Mutations of a minibinder against a Sutterella YchJ-like protein

The target was the YchJ-like middle NTF2-like domain-containing protein from Sutterella.

Target sequence: MLLVPKAKNLPKAKSSLSVGLCPCGSGRRFADCCGVYLSGGSQALGAPTPEALMRSRYSAYACGDDAYVLATWAPETRPSRLFEPGEARPKWMKLKVLGHSTAADGQSGEVHFRAVARTAHGALKMEEHSHFRRDEEGHWLYVSGEVLGT

Starting minibinder sequence: MKLSELAKKNAIILLKKMYKKAGMKISEKELEEILEELNDKKKREEVMKKLKKQVEKMGDNDIMLYYIKLKIVLYPQ

Computed backbone of the complex, before any changes:
Amino acid sequence: MLLVPKAKNLPKAKSSLSVGLCPCGSGRRFADCCGVYLSGGSQALGAPTPEALMRSRYSAYACGDDAYVLATWAPETRPSRLFEPGEARPKWMKLKVLGHSTAADGQSGEVHFRAVARTAHGALKMEEHSHFRRDEEGHWLYVSGEVLGT
Amino acid sequence: MKLSELAKKNAIILLKKMYKKAGMKISEKELEEILEELNDKKKREEVMKKLKKQVEKMGDNDIMLYYIKLKIVLYPQ
């Protein structure tokens, strides 16, 4: 009979993501998907496409890795912080990528997605068309997004 | 930084939904005045802090969800 971990002894979900499915909903294990980029080291900032970057940023939001989210944000649009100290955060539950493209010159791209989060006040459904560009070193960065269907 | 035209359009929609759910009327002139304040980075933070307190006092989950969406529209992710 498998022991059921008690809540107080259960490893935090964020620290155990390396053994489970990726939060981004790709169906791949985290360590083989977004974890490649979120683990840091030489592959930080190394997401190879706008879609891969968007998925990794979603996973970073889901696990509270603000440093990764800010590091992958284009400097011209980057906020100083994502959340005030103690601010309640949406718990992201589902991501669906609806479309993505890269411009012919390979220097900009777009991702269209839907996401669902749980909040203390109910489900938050978001749809966004996000814009990405390469920096001078060839890294993909998030620039801006248009929130659709308010 | 100033709001894009899409962000302004979405903010108008969300503000109208918030007022309607609260049982309150808002004129187009009043909406424009709120949008001008939201377009100014310094005033935006002050307005959003005041709005949050008002929405919290109402205790309505739908209004709070509209507030959360408004924050996302105004502070790009």
């Amino acid at each position: 009979m498998l022991l059921v971990p008690k809540a107080k002894n259960l490893p935090k979900a964020k620290s155990s993501l390396s053994v489970g499915l990726c939060p981004c909903g790709s169906g791949r294990r985290f360590a083989d998907c977004c974890g490649v980029y979120l683990s840091g080291g030489s592959q930080a900032l190394g997401a190879p496409t706008p879609e891969a970057l968007m998925r990794s940023r979603y996973s970073a939001y889901a696990c509270g890795d603000d440093a990764y989210v800010l590091a992958t944000w284009a400097p011209e649009t980057r906020p100083s912080r994502l959340f005030e100290p103690g601010e309640a955060r949406p718990k992201w539950m589902k991501l669906k990528v609806l479309g993505h493209s890269t411009a012919a010159d390979g220097q900009s791209g777009e991702v269209h997605f839907r996401a669902v989060a749980r909040t203390a006040h109910g489900a938050l459904k978001m749809e966004e068309h996000s814009h990405f560009r390469r920096d001078e070193e060839g890294h993909w960065l998030y620039v801006s997004g248009e929130v659709l269907g308010t | 930084m100033k709001l894009s035209e899409l962000a302004k359009k979405n903010a108008i929609i969300l503000l109208k939904k918030m007022y309607k759910k609260a049982g309150m009327k808002i004129s187009e002139k009043e909406l424009e005045e709120i949008l001008e304040e939201l377009n100014d980075k310094k005033k935006r933070e002050e307005v959003m802090k005041k709005l949050k307190k008002q929405v919290e006092k109402m205790g309505d989950n739908d209004i709070m969800l509209y507030y959360i969406k408004l924050k996302i529209v105004l502070y790009p992710q």

All structures and binding outcomes described here came from computation, and none was measured.

1. The variant K71→N, assessed against the target, showed a large loss in predicted affinity. In the starting design, K71 on the binder's fourth helix formed a salt bridge with target E87. Asparagine is shorter and uncharged, and the variant could not be placed on the target with confidence, suggesting that the charge pair helped anchor the complex. The starting design remained the current lead.

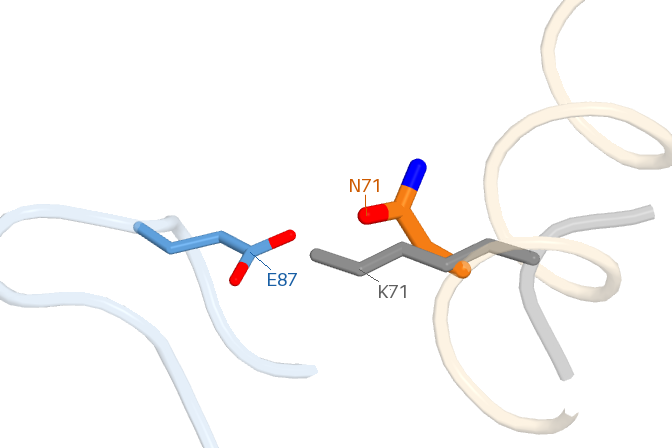
K71→N near target E87, with the old side chain in gray, the new one in orange and target residues in blue. Here and below, any dashes link polar atoms that lie close in one sampled model; the text goes by what most predictions agree on, which may be fewer bonds.

2. Between P76→Q and the current lead, the advantage in predicted binding lay with the lead. P76, in the binder's C-terminal loop, had only grazed target W73, and the glutamine variant had no reliable bound position. So faint a contact did not explain the loss, and proline was kept.

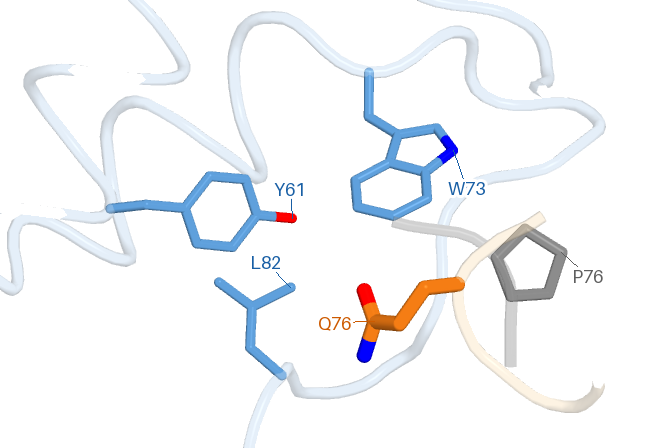
P76→Q laid onto the earlier design's pose, with target Y61, W73 and L82.

3. M1→Q could be called a winner for predicted binding. The binder's N-terminal methionine had made no lasting contact, whereas glutamine rested against target E76. The binder also shifted: its E45 gained a hydrogen bond to target S80, its K52 met target E87, and its K71 hydrogen-bonded to the backbone of target L82. The benefit may have owed as much to this repositioning as to glutamine's own contact. The variant became the current lead.

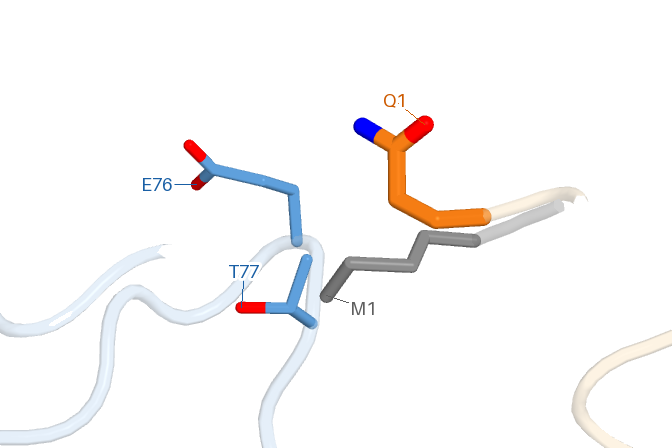
M1→Q with target E76 and T77, the old binder laid onto the new pose.

4. With P76→V, predicted affinity was retained at about the lead's level. In the shifted pose, binder P76 lay against target E128, G145 and V147, and its backbone hydrogen-bonded to target Y142. Valine kept only the G145 contact but added a backbone-to-backbone hydrogen bond there, plausibly using the amide hydrogen that proline lacks. Elsewhere, binder K17 gained a bond to the target T150 backbone, while binder I72 lost target L124 and binder Q77 lost target R57 and Y61. The changes appeared to cancel, and the lead stood.

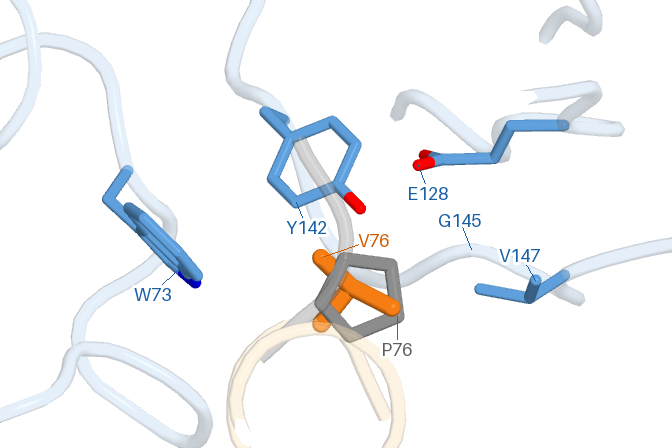
P76→V with target W73, E128, Y142, G145 and V147.

5. The verdict on P76→T was neutral for predicted binding. Threonine reproduced valine's gains and losses, and its hydroxyl added a hydrogen bond to the target G145 backbone without evident benefit. The position seemed to tolerate compact side chains, although the longer glutamine had been tried only before the pose shifted. Proline stayed.

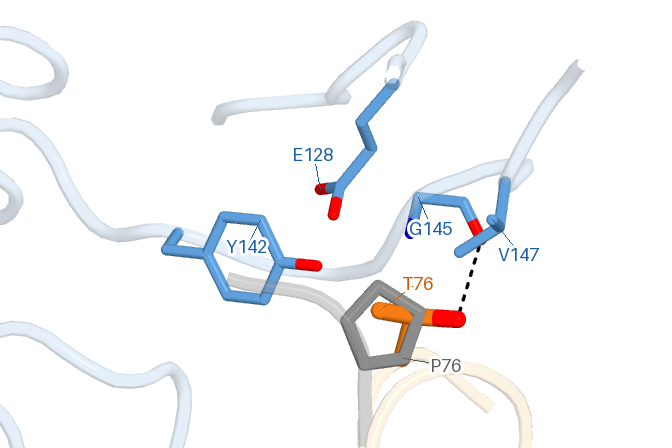
P76→T with target E128, Y142, G145 and V147.

6. Modelled against the target, Q77→D suffered a large loss in affinity and was discarded. The binder's C-terminal glutamine had leaned on target Y61, with its backbone hydrogen-bonded to target R57, E128 and Y142. No trustworthy complex emerged with aspartate. Its shorter side chain may have covered Y61 poorly while bringing extra negative charge close to E128.

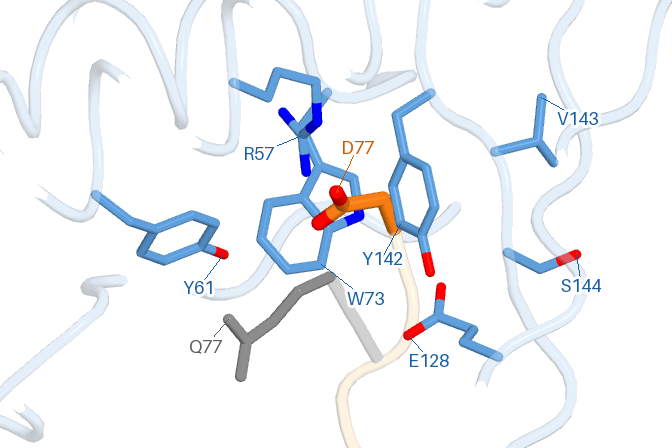
Q77→D laid onto the earlier design's pose, with target residues including R57, Y61, E128 and Y142.

7. E45→W and the current lead were roughly tied in predicted binding. From the binder's third helix, glutamate had hydrogen-bonded to both the side chain and backbone of target S80. Tryptophan instead spread across target R81, L82, F83 and E84, hydrogen-bonding to E84. Broad packing on this loop was apparently worth about as much as the focused polar contacts, and glutamate was retained.

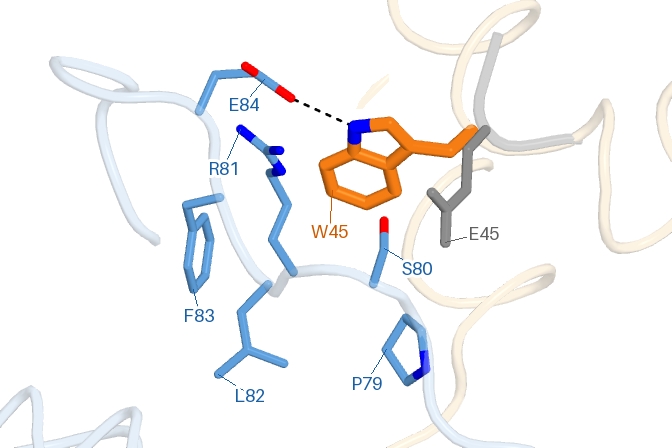
E45→W with the target loop from P79 to E84.

8. L65→K counted as a loser for predicted binding. The leucine, on the binder's fourth helix, had only brushed target T119 and H121 to A123. Lysine lay against H121 and G122 and hydrogen-bonded to the A123 backbone, and binder Q77 reached target W73. However, the contacts that binder E45, K52 and K71 had gained in step 3 disappeared. A charged residue here may have unsettled the wider interface, and the lead was unchanged.

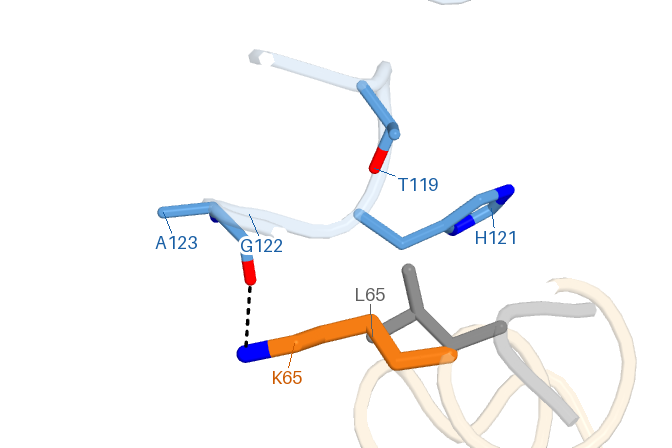
L65→K with target T119, H121, G122 and A123.

9. After I72→M, predicted affinity improved over the current lead. Isoleucine on the binder's fourth helix had contacted target W92, L124 and M126, and methionine kept the first two. Binder I68 moved from target T119 to L124, binder I13 reached target T150 and binder Q77 reached target W73, while binder E45 and K52 lost their contacts with target S80 and E87. The contacts offered no simple explanation, though a flexible, unbranched chain may have fitted this hydrophobic patch better. The mutation was carried forward.

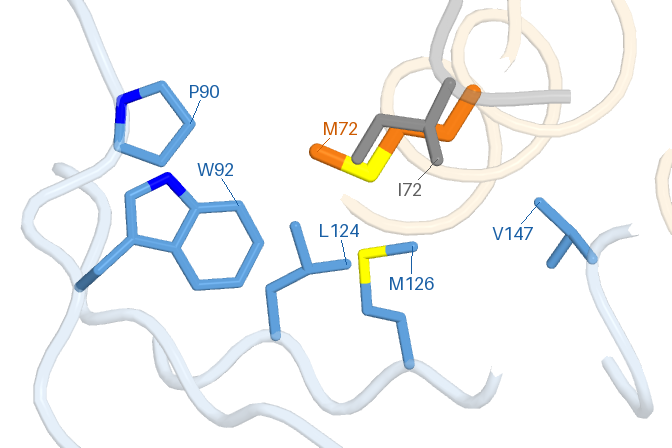
I72→M with target P90, W92, L124, M126 and V147.

10. K71→Y was judged strongly destabilizing for the predicted complex. Tyrosine gave up the salt bridge to target E87 and found no stable partner of its own. The binder shifted, and its I13 left target T150. As with asparagine, removing the positive charge was the likely cause, and lysine was kept.

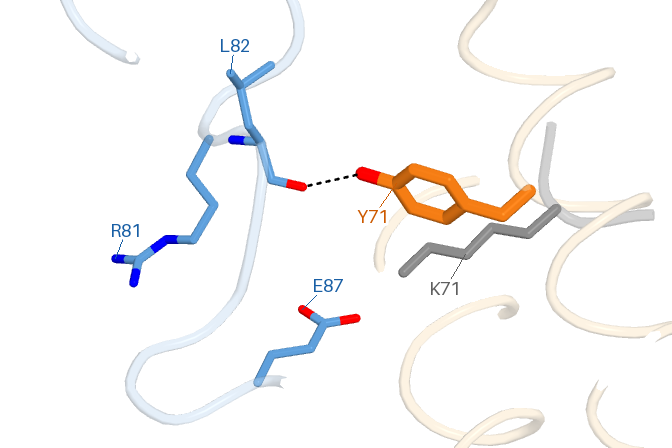
K71→Y with target R81, L82 and E87.

11. The variant L65→F brought a gain in computed affinity. Leucine had been in contact with target H121 and G122, and the ring extended this coverage to A123 and L124. Binder I68 and M72 left target L124, and binder I13 left target T150. Meanwhile, binder Q1 and K41 met target T77, and K41 hydrogen-bonded to the target P75 backbone. Taken with the lysine result, this suggested that the target's turn preferred a broad nonpolar face to a charged chain. The variant became the current lead.

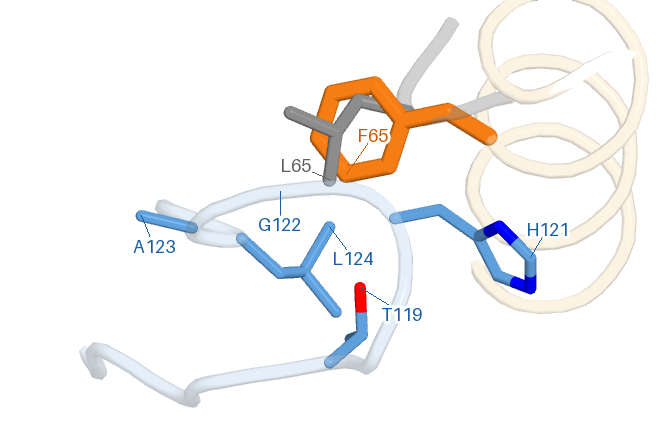
L65→F with target T119 and H121 to L124.

12. Set against Q77→Y, the current lead held the advantage in predicted binding and was kept. Tyrosine preserved the binder glutamine's contacts with target Y61 and W92 and its backbone bond to target E128, and it also reached target M126. Binder M72, however, lost target W92 and turned to L124 and V147, while binder I68 regained target L124. The bulky ring may have crowded methionine out of a better position.

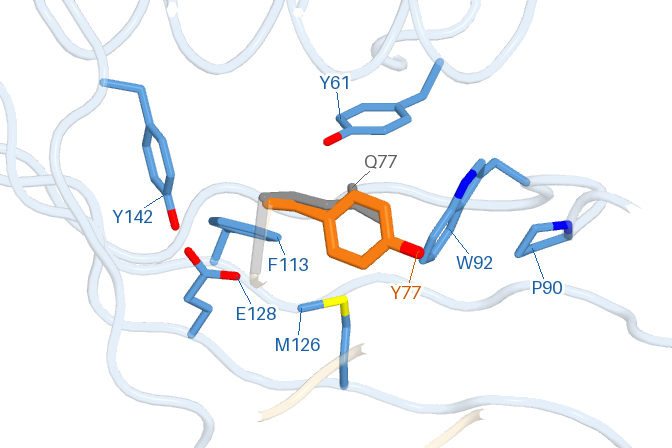
Q77→Y with target residues including Y61, W92, M126 and E128.

13. M72→L proved a heavy loser for predicted binding. Methionine had bridged target W92 and M126, whereas leucine contacted L124 and M126 and missed W92. Binder K41 lost target P75 and T77, and binder L14 lost target T150. New contacts from binder K69 to target L124 and from the binder P76 backbone to target Y142 did not compensate. Since both branched residues fared worse than methionine, shape and reach probably mattered beyond hydrophobicity. Methionine stayed.

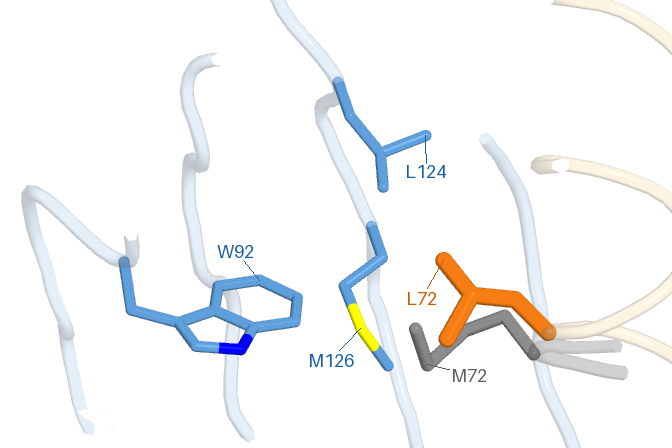
M72→L with target W92, L124 and M126.

14. With N10→E, predicted affinity fell far below that of the lead. Asparagine, on the binder's first helix, had hydrogen-bonded to the backbone of target V147 and rested on T150. Glutamate held neither, and the L14 and K41 contacts lost in step 13 vanished here too, although binder M72 gained target L124. Glutamate lacks a side-chain hydrogen-bond donor and may have been repelled near the target's acidic C-terminal end. The mutation was dropped.

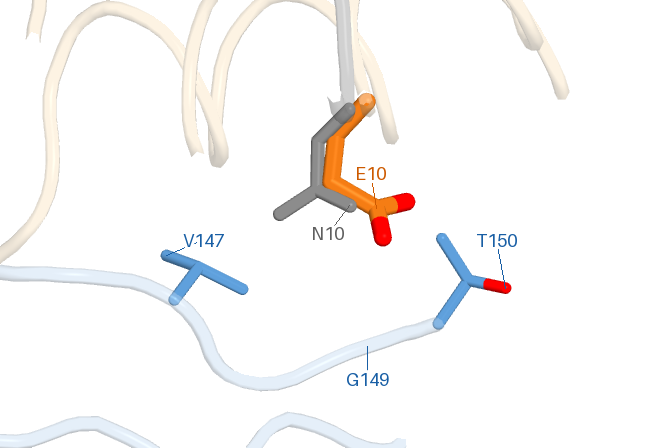
N10→E with target V147, G149 and T150.

15. The verdict on K71→F was a severe destabilization of predicted binding. In the lead, this binder lysine both paired with target E87 and hydrogen-bonded to the target L82 backbone. Phenylalanine could do neither, and its binding mode was left uncertain. Polar and aromatic replacements alike had fared badly, pointing to a need for the charged amine, which was retained.

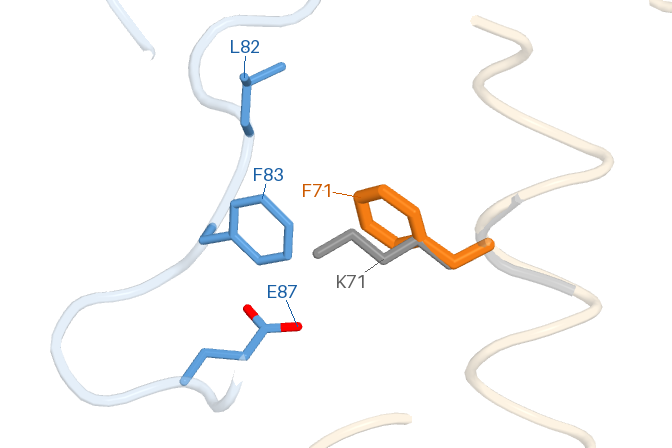
K71→F laid onto the earlier design's pose, with target L82, F83 and E87.

16. The variant I68→R incurred a large loss in modelled affinity and was set aside. Isoleucine on the binder's fourth helix had sat against target T119 and H121, and with arginine no dependable pose was found. A long, charged side chain was probably hard to accommodate where a compact nonpolar one had packed.

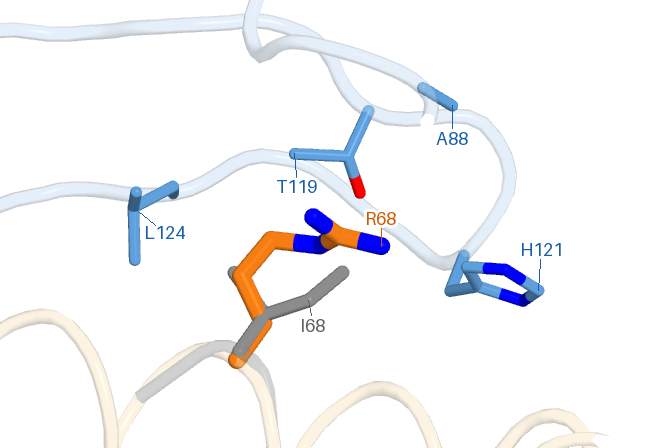
I68→R laid onto the earlier design's pose, with target A88, T119, H121 and L124.

17. N61→D came out about even with the current lead in predicted binding. Asparagine, on the binder's fourth helix, had packed against target H121 and hydrogen-bonded to its backbone and side chain. Aspartate kept only the side-chain bond. Binder I68 also lost target H121, while binder K49 gained target E84. The remaining bond, perhaps strengthened by the charge, seemed sufficient, but the lead was not replaced.

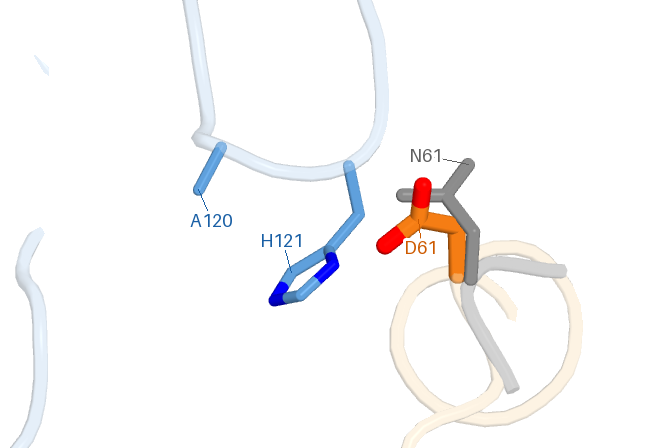
N61→D with target A120 and H121.

18. V73→I could be called neutral for predicted binding. Both residues, at the end of the binder's fourth helix, lay against target V147, so the extra carbon found no new partner. Around target T150, binder K69 exchanged a hydrogen bond for packing, and binder N10 and L14 lost contact, with no evident net cost. Valine was kept.

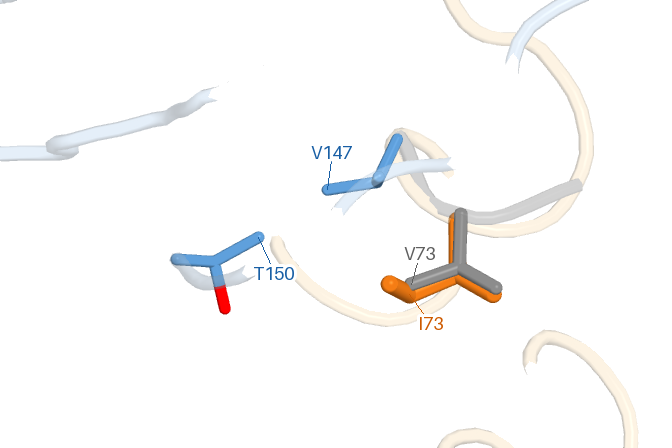
V73→I with target V147 and T150.

The best design overall carried M1→Q/L65→F/I72→M. It was predicted to bind far better than the starting design, and its interface was modelled with confidence.

Final sequence: QKLSELAKKNAIILLKKMYKKAGMKISEKELEEILEELNDKKKREEVMKKLKKQVEKMGDNDIMFYYIKLKMVLYPQ

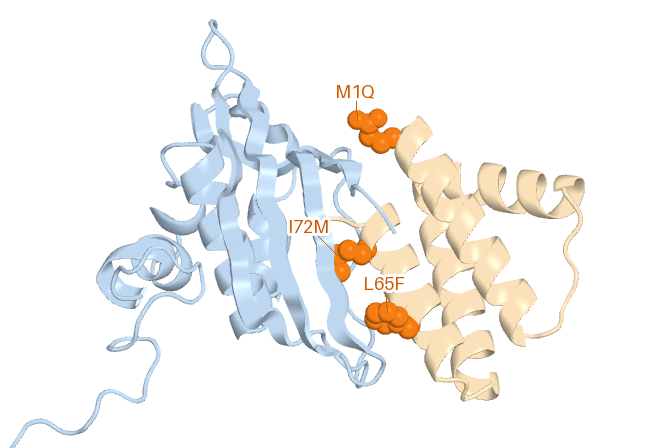
The whole final complex, with the target in pale blue, the binder in pale orange and the side chains that differ from the start as orange spheres.

The predictions favored an interface carried by the binder's fourth helix, with nonpolar side chains matched in shape to the target. These were an aromatic ring at binder position 65 over target H121 to L124, a compact residue at 68 against target T119 and H121, and methionine at 72 across target W92 and M126. Polar anchors flanked this core: binder K71 for target E87 and the L82 backbone, N10 for the target V147 backbone, and Q77 beside target Y61, W92 and E128. Glutamine was also preferred to methionine at binder position 1, near target E76 and T77.

Other binder positions allowed some latitude, with similar predictions for glutamate or tryptophan at 45, asparagine or aspartate at 61, valine or isoleucine at 73, and proline, valine or threonine at 76. The predictions argued against removing the charge at 71, adding positive charge at 65 or 68, and placing an acidic side chain at 10 or 77. They also disfavored leucine at 72, tyrosine at 77 and, at least in the starting design, glutamine at 76.